# Side chains at the interface of a minibinder and a carrier domain

The target is a carrier domain-containing protein from Actinomycetes, and the sequence used here may be just one domain of it. Its binding site is mostly helical, with nonpolar side chains lying among acidic and other polar ones.

Target sequence: MSDVLEQKIDGILKEVAELPESFEILGEQNLRSDLGIDSLSMIDLVMHVENKLDINIDEESVGNFATVADLQRHVRELVANPVS

The minibinder has 64 residues and faces this site with two helices and the loop between them.

Starting design: SPVRLSEAEKERVAREVGRQFERRSREYLKRFGKPDRPALFERLFRRGVRQTIEDAEAALAAAQ

This is the structural model for those sequences.
């Protein structure tokens, strides 16, 4: 079972990347080369993730997001430790 | 092969990326009512400039 958090992140990814709902998001996929999320779409991605999940993505981490798993891991950490 | 953009070409890329980023960041702050995030936007801007230059240089190398 996918957890609800990952389902929300995957949905945002498909919306930003203009992928069909049936597209399978996999952790190893590269945000740019596999999903087509360019540098401007990264703003949209971060914006929607922060708004939908009520978190603030660390600027230090955003520079290093290469794969879906990188994003998922960072978001999961923020949700699990909201004050740290 | 290290095909490289000139400094003038890199400056042109930075200006174009900067215009697009400025527009998107204004829309972000307005739409979501969030506090200014200058460090976040600076990181995304620098990432975008780097990627754009790398893409252009790769395209030139492929055309040789």
């Amino acid at each position: 079972m996918s957890d609800v958090l990952e389902q929300k992140i995957d949905g945002i990814l498909k919306e930003v990347a203009e992928l069909p709902e049936s597209f399978e998001i996999l952790g190893e996929q590269n945000l740019r080369s596999d999903l087509g999320i360019d540098s401007l779409s990264m703003i949209d991605l971060v914006m929607h993730v922060e708004n939908k999940l009520d978190i603030n993505i660390d600027e230090e981490s955003v520079g290093n997001f290469a794969t879906v798993a990188d994003l998922q891991r960072h978001v999961r950490e923020l949700v699990a430790n909201p004050v740290s | 092969s290290p095909v490289r953009l000139s400094e003038a070409e890199k400056e042109r890329v930075a200006r174009e990326v900067g215009r697009q980023f400025e527009r998107r960041s204004r829309e972000y702050l307005k739409r979501f009512g969030k506090p200014d995030r200058p460090a976040l936007f600076e990181r995304l801007f620098r990432r975008g400039v780097r990627q754009t230059i790398e893409d252009a240089e790769a395209a030139l190398a492929a055309a040789q």

All structures and binding outcomes described here are computed predictions, and none has been measured. Each design is made by editing the best design so far and is judged against it. Edits always refer to the binder.

## Design 1: Arg37Phe, Leu44Phe and Arg47Val

Q: Are Arg37Phe, Leu44Phe and Arg47Val together predicted to improve on the starting design?

A: No, they are a step backward. In the starting binder, loop residue Arg37 forms a salt bridge with target Glu50. On helix 2, Leu44 rests against target Ile43 and Val62, and Arg47 hydrogen-bonds to the target backbone. The replacements cannot supply the arginines' polar bonds, but the variant has no reliable placement, and no single edit can be blamed.

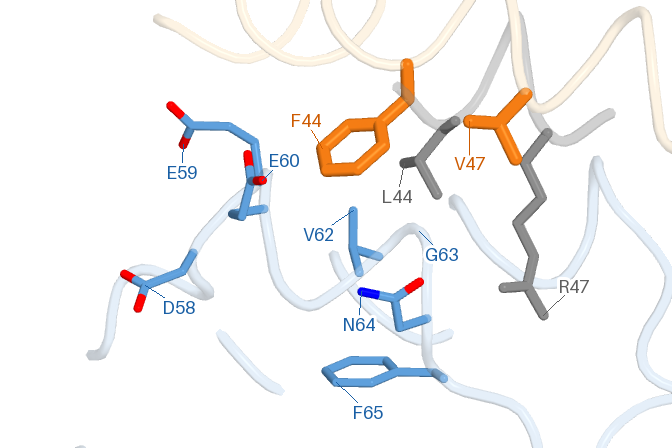
Leu44Phe and Arg47Val are laid onto the earlier pose near target Val62 and Phe65, with old side chains gray, new ones orange and target residues blue. These views use one predicted model apiece and draw its polar contacts as dashes; only those that persist from model to model count as bonds in the text.

## Design 2: Phe21Asp

Q: Is Phe21Asp a favourable change for binding?

A: No, it is predicted to be unfavourable. Phe21, on binder helix 1, covers target Ser39, Leu40 and Ile43. Aspartate's contacts are uncertain, but trading a ring for a negative charge beside this largely nonpolar patch is plausibly costly.

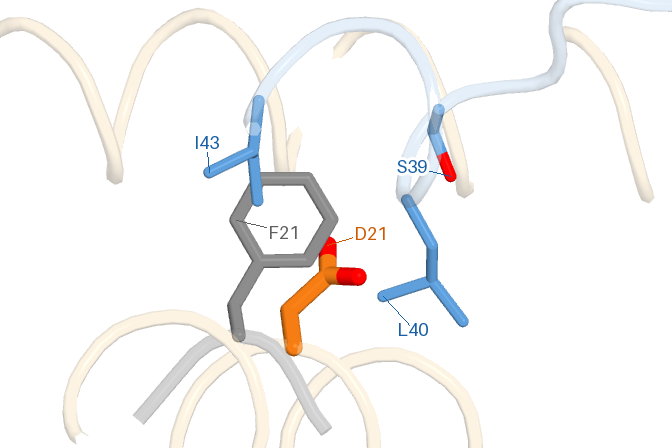
Phe21Asp is shown with target Ser39, Leu40 and Ile43.

## Design 3: Ala39Asn

Q: Would you label Ala39Asn a gain, a loss or neutral?

A: A large predicted loss. Ala39 sits early in binder helix 2, against target Glu59. Asparagine suits helices less well than alanine, which may contribute, but the variant cannot be positioned with confidence, so contacts offer no explanation.

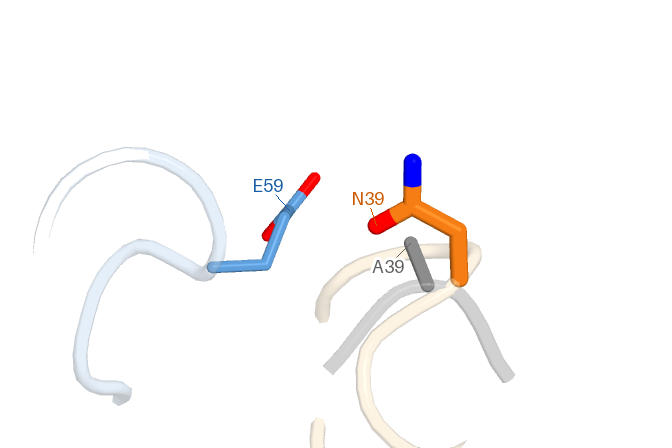
Ala39Asn is laid onto the earlier pose beside target Glu59.

## Design 4: Gly48Gln

Q: Does Gly48Gln tend to improve or spoil binding?

A: It is predicted to spoil it. Gly48, on binder helix 2, just grazes target Ser39. There may be too little room here for glutamine, although without a dependable model of the variant complex this remains an inference.

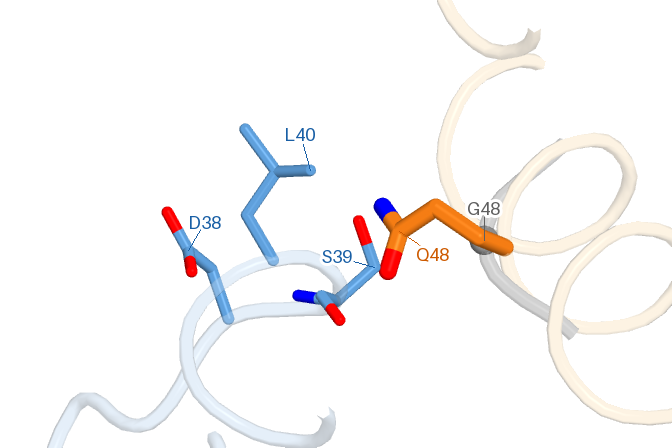
Gly48Gln is laid onto the earlier pose near target Asp38, Ser39 and Leu40.

## Design 5: Tyr28Leu

Q: Briefly, what does Tyr28Leu do to binding?

A: It improves predicted binding. On binder helix 1, tyrosine lies against target Met47 alone, whereas leucine also meets Ile43 and Asp44. The branched, nonpolar side chain seems to fit the target helix better. Binder Lys34 also gains a salt bridge with target Glu50. This becomes the best design so far.

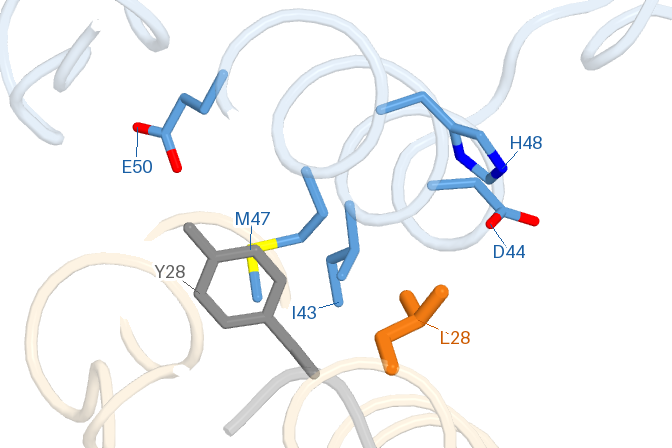
Tyr28Leu is shown with target Ile43, Asp44, Met47 and Glu50.

## Design 6: Ala39Tyr

Q: Would the Ala39Tyr variant bind better or worse than the best design so far?

A: Worse, by prediction. Tyrosine leans on target Glu59 just as alanine does, so the added bulk on binder helix 2 finds no new partner. The contacts do not reveal why it hurts.

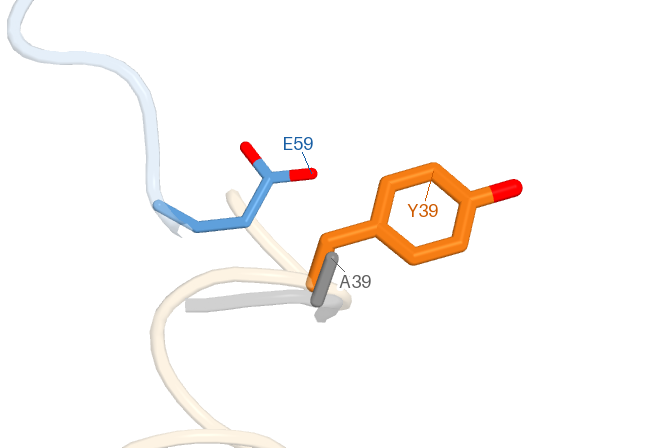
Ala39Tyr appears beside target Glu59.

## Design 7: Leu40Ser

Q: Is Leu40Ser predicted to be an improvement?

A: No, it is a long step backward. The binder's Leu40, on helix 2, nestles against target Glu59 and Val62. Small, polar serine probably cannot replace that nonpolar packing, and no convincing bound arrangement emerges.

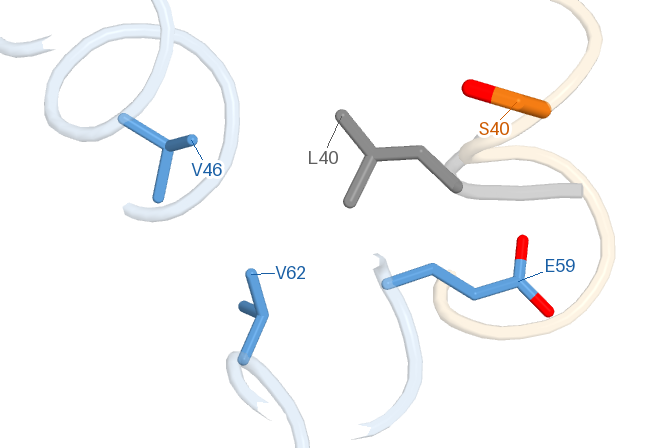
Leu40Ser is shown with target Val46, Glu59 and Val62.

## Design 8: Arg43Leu

Q: Could you say whether Arg43Leu is favourable for binding?

A: Yes, the prediction is favourable. Arg43, on binder helix 2, lies along target Glu59 and hydrogen-bonds to its backbone, while leucine only brushes target Glu59 and Gly63. These lighter contacts do not explain the gain. Leu43 joins Leu28 in the best design so far.

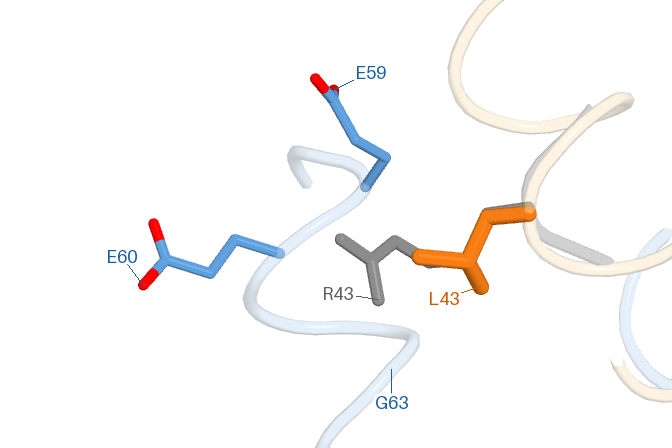
Arg43Leu appears with target Glu59, Glu60 and Gly63.

## Design 9: Arg47Met

Q: Is Arg47Met a gain, a loss or neutral for binding?

A: A large computed loss. In the best design so far, Arg47 on helix 2 hydrogen-bonds to target Ser39. Methionine keeps much of the length but has neither the charge nor the hydrogen-bond donors. That may be the cause, though how the variant sits is unresolved.

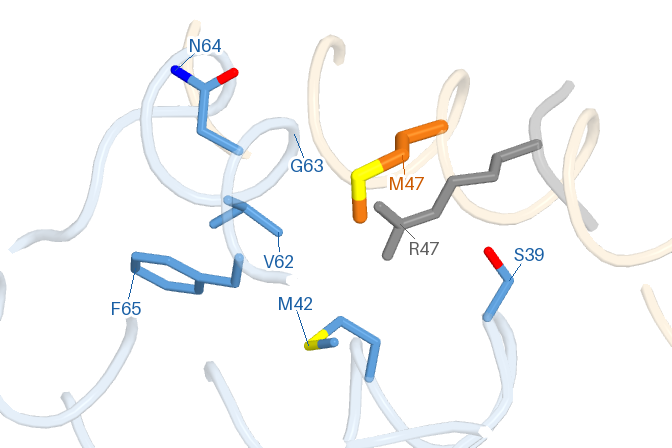
Arg47Met is laid onto the earlier pose near target Ser39, Met42, Val62 and Phe65.

## Design 10: Phe21Ser

Q: Should we expect Phe21Ser to improve or spoil binding?

A: It is expected to spoil it badly. The ring on binder helix 1 presses against target Leu40 and Ile43, which serine scarcely reaches. Binder Gln20 picks up contact with target Leu40 as binder Arg24 loses it. Leaving this nonpolar patch poorly covered is a likely cost.

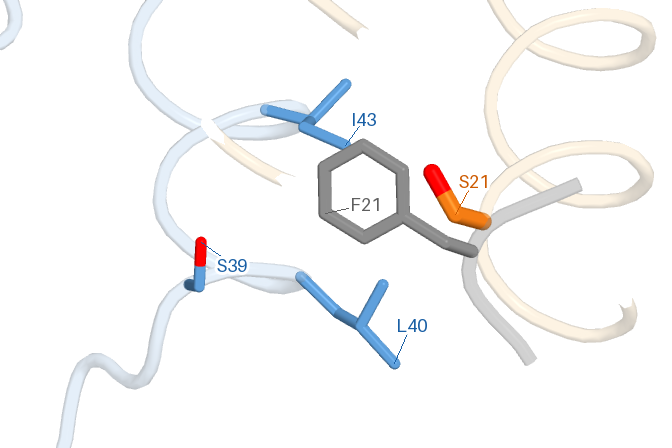
Phe21Ser is shown with target Ser39, Leu40 and Ile43.

## Design 11: Leu44Ile

Q: In short, how does Leu44Ile affect binding?

A: It impairs modelled binding. From binder helix 2, both isomers touch target Met42, Ile43 and Val62, but a backbone hydrogen bond to target Ser39 gives way to simple packing. Binder Lys34 also leaves target Met47, while binder Arg47 gains a bond to the backbone of target Val62. Isoleucine branches closer to the main chain, a shape that may fit less well here.

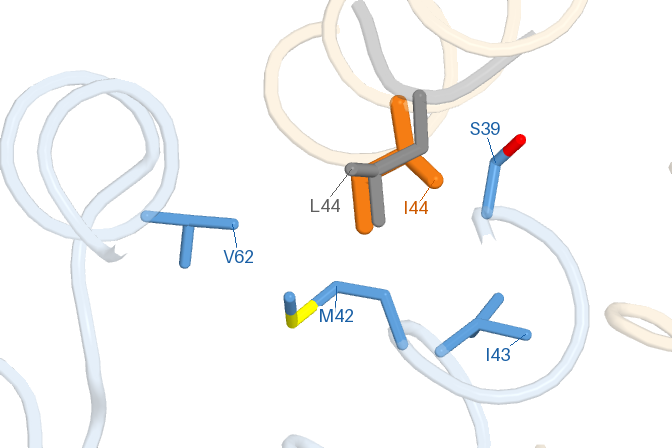
Leu44Ile appears among target Ser39, Met42, Ile43 and Val62.

## Design 12: Phe32Tyr

Q: Would Phe32Tyr make the design bind better or worse?

A: Neither, as predicted binding is about the same. At the end of binder helix 1, either ring lies against target Met47, His48 and Asn51, and the hydroxyl appears to add little. The binder keeps Phe32.

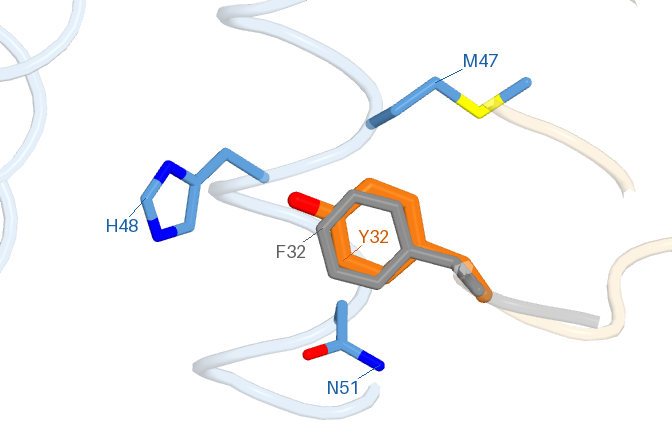
Phe32Tyr is shown with target Met47, His48 and Asn51.

## Design 13: Ser25Gly

Q: Is Ser25Gly predicted to improve on the best design so far?

A: No, it is a major step backward. Ser25, on binder helix 1, only skims target Ile43, and glycine only skims target Leu40. Such faint contacts hardly explain the drop, but glycine's flexibility may destabilize the helix.

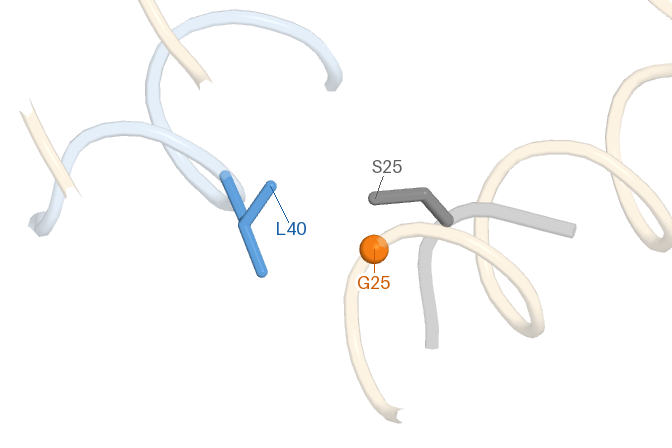
Ser25Gly is shown near target Leu40, with the old binder laid onto the new pose.

## Design 14: Arg31Gln

Q: Does Arg31Gln count as a favourable change?

A: It is predicted to be neutral. Arg31, late in binder helix 1, makes glancing contact with target His48, and glutamine forms a hydrogen bond to it. That bond may merely replace one to water. The binder retains Arg31.

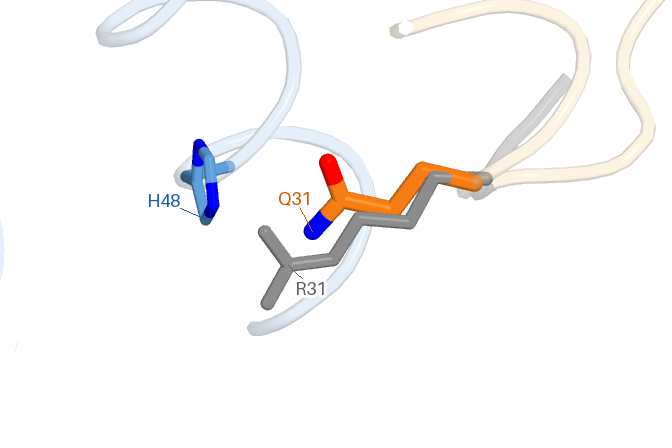
Arg31Gln appears beside target His48.

## Design 15: Phe32Asn

Q: Which label fits Phe32Asn: gain, loss or neutral?

A: A large loss in predicted binding. The binder's ring spans target Met47, His48 and Asn51, whereas asparagine hardly reaches Met47 and Asn51. New packing between binder Lys34 and target Glu50 does not compensate. Since tyrosine is tolerated, this position seems to need a broad side chain.

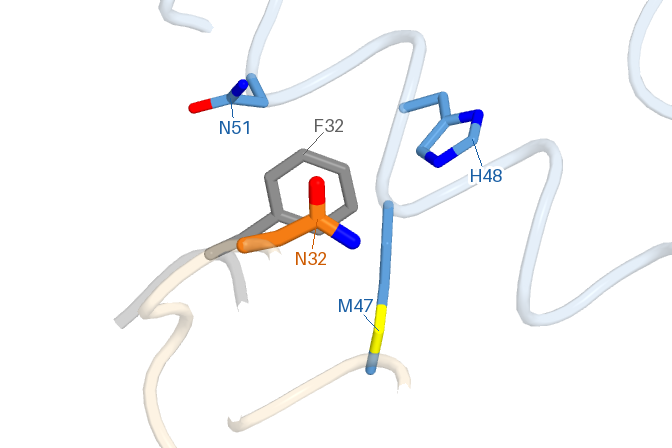
Phe32Asn is shown with target Met47, His48 and Asn51.

## Design 16: Ser25Phe

Q: Is Ser25Phe likely to improve or spoil binding?

A: It is predicted to improve it. Where serine hardly meets the target, phenylalanine reaches from helix 1 onto target Ile43 and Met47, probably burying more nonpolar surface. Binder Leu43 now meets target Val62, and binder Gln51 hydrogen-bonds to the backbone of target Ser39, although binder Phe41 loses touch with target Ile43. Phe25 is carried forward with Leu28 and Leu43.

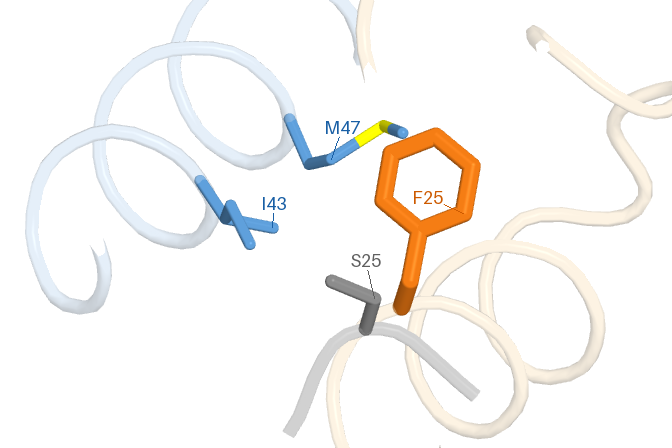
Ser25Phe appears with target Ile43 and Met47.

## Design 17: Arg37Val, Leu40Gly and Gln51Ser

Q: Briefly, what do Arg37Val, Leu40Gly and Gln51Ser together do to binding?

A: They severely impair predicted binding. Beforehand, binder Arg37 pairs with target Glu50, binder Leu40 rests on target Glu59 and Val62, and binder Gln51 contacts target Arg32 and Ser39. Every replacement is shorter and may fall short of those partners, but the complex is too uncertain to tell, and the individual costs cannot be separated.

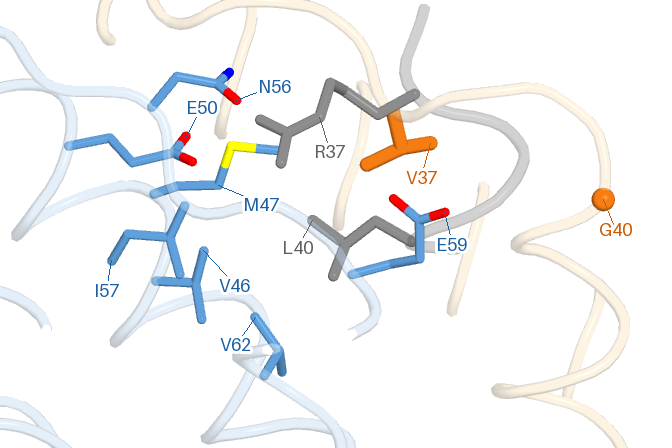
Arg37Val and Leu40Gly are laid onto the earlier pose near target Glu50, Ile57, Glu59 and Val62.

## Design 18: Phe21Asn, Ala39Arg and Leu43His

Q: Would a design with Phe21Asn, Ala39Arg and Leu43His bind better or worse than the best design so far?

A: Better, by prediction, and all three edits are kept. On binder helix 1, Asn21 gives up the ring's contact with target Leu40 but still meets Ile43 and now hydrogen-bonds to Ser39. On helix 2, Arg39 keeps alanine's contact with target Glu59. Binder His43 lies against target Glu59 and Glu60, where leucine meets Glu59, Val62 and Gly63.

Elsewhere, binder Arg37 gains a hydrogen bond and packing with target Asn56, and binder Leu40 shifts from target Val62 to Val46. Binder Leu44 loses its backbone bond to target Ser39 and its packing on Met42.

Arginine may suit its acidic neighbourhood, and with binder Phe25 now covering target Ile43, a ring at position 21 may matter less. Both ideas are inferences, since none of these edits is tested alone.

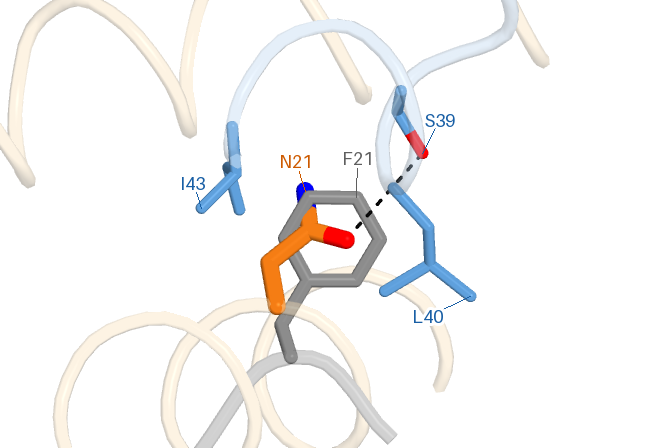
Phe21Asn is shown with target Ser39, Leu40 and Ile43.

## Design 19: His43Met, Gln51Glu and Asp55Glu

Q: Are His43Met, Gln51Glu and Asp55Glu together predicted to be an improvement?

A: No, they are a big step backward. Along binder helix 2, His43 touches target Glu59 and Glu60, Gln51 leans on target Arg32, and Asp55 forms a salt bridge with that same arginine. Glutamates might seem good partners for it, yet the variant finds no trustworthy position on the target. Which edit is responsible remains unknown.

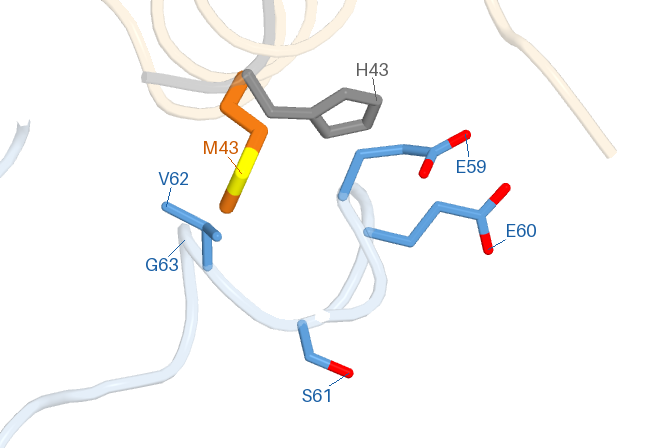
His43Met is laid onto the earlier pose near target Glu59, Glu60 and Val62.

## The best design and what the target wants

Design 18 is the best overall, with a confidently modelled interface and far better predicted binding than the start. It carries Phe21Asn, Ser25Phe, Tyr28Leu, Ala39Arg and Arg43His.

Final sequence: SPVRLSEAEKERVAREVGRQNERRFRELLKRFGKPDRPRLFEHLFRRGVRQTIEDAEAALAAAQ

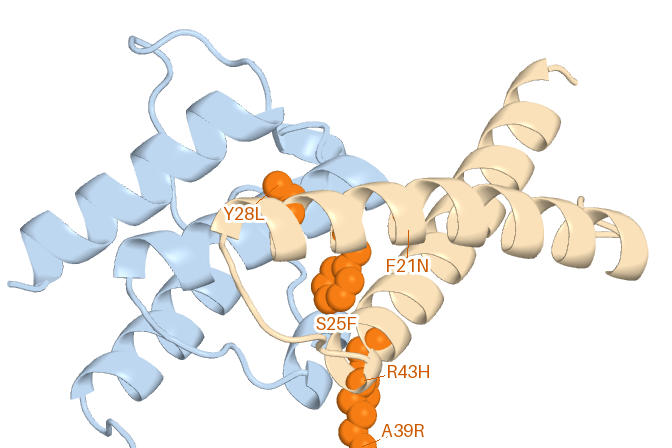
The whole final complex shows the target in pale blue and the binder in pale orange, with side chains that differ from the start as orange spheres.

The predictions favour a well-fitted nonpolar cover over target Ile43 and Met47. On binder helix 1, that means phenylalanine at 25, leucine at 28 and an aromatic ring at 32. On helix 2, they favour leucine at 40, against target Val46 and Glu59, and at 44, against target Ile43 and Val62.

Around this core, the favoured design places complementary charges: binder Arg24 with target Asp44, binder Lys34 and Arg37 with target Glu50, and binder Asp55 with target Arg32. None of those pairs is tested in isolation. The evidence is more direct for keeping binder Arg47, which in the final model hydrogen-bonds to the target backbone at Val62 and Phe65. Binder Asn21, Arg39 and His43 are supported only as a set, with Phe25 present.

The predictions discourage small polar residues at binder positions 32 and 40, glycine at 25, isoleucine at 44, methionine at 47 and glutamine in place of Gly48. Aspartate or serine at 21 and asparagine or tyrosine at 39 also fare poorly. Both positions nevertheless change in the best design, so judge each side chain together with its neighbours.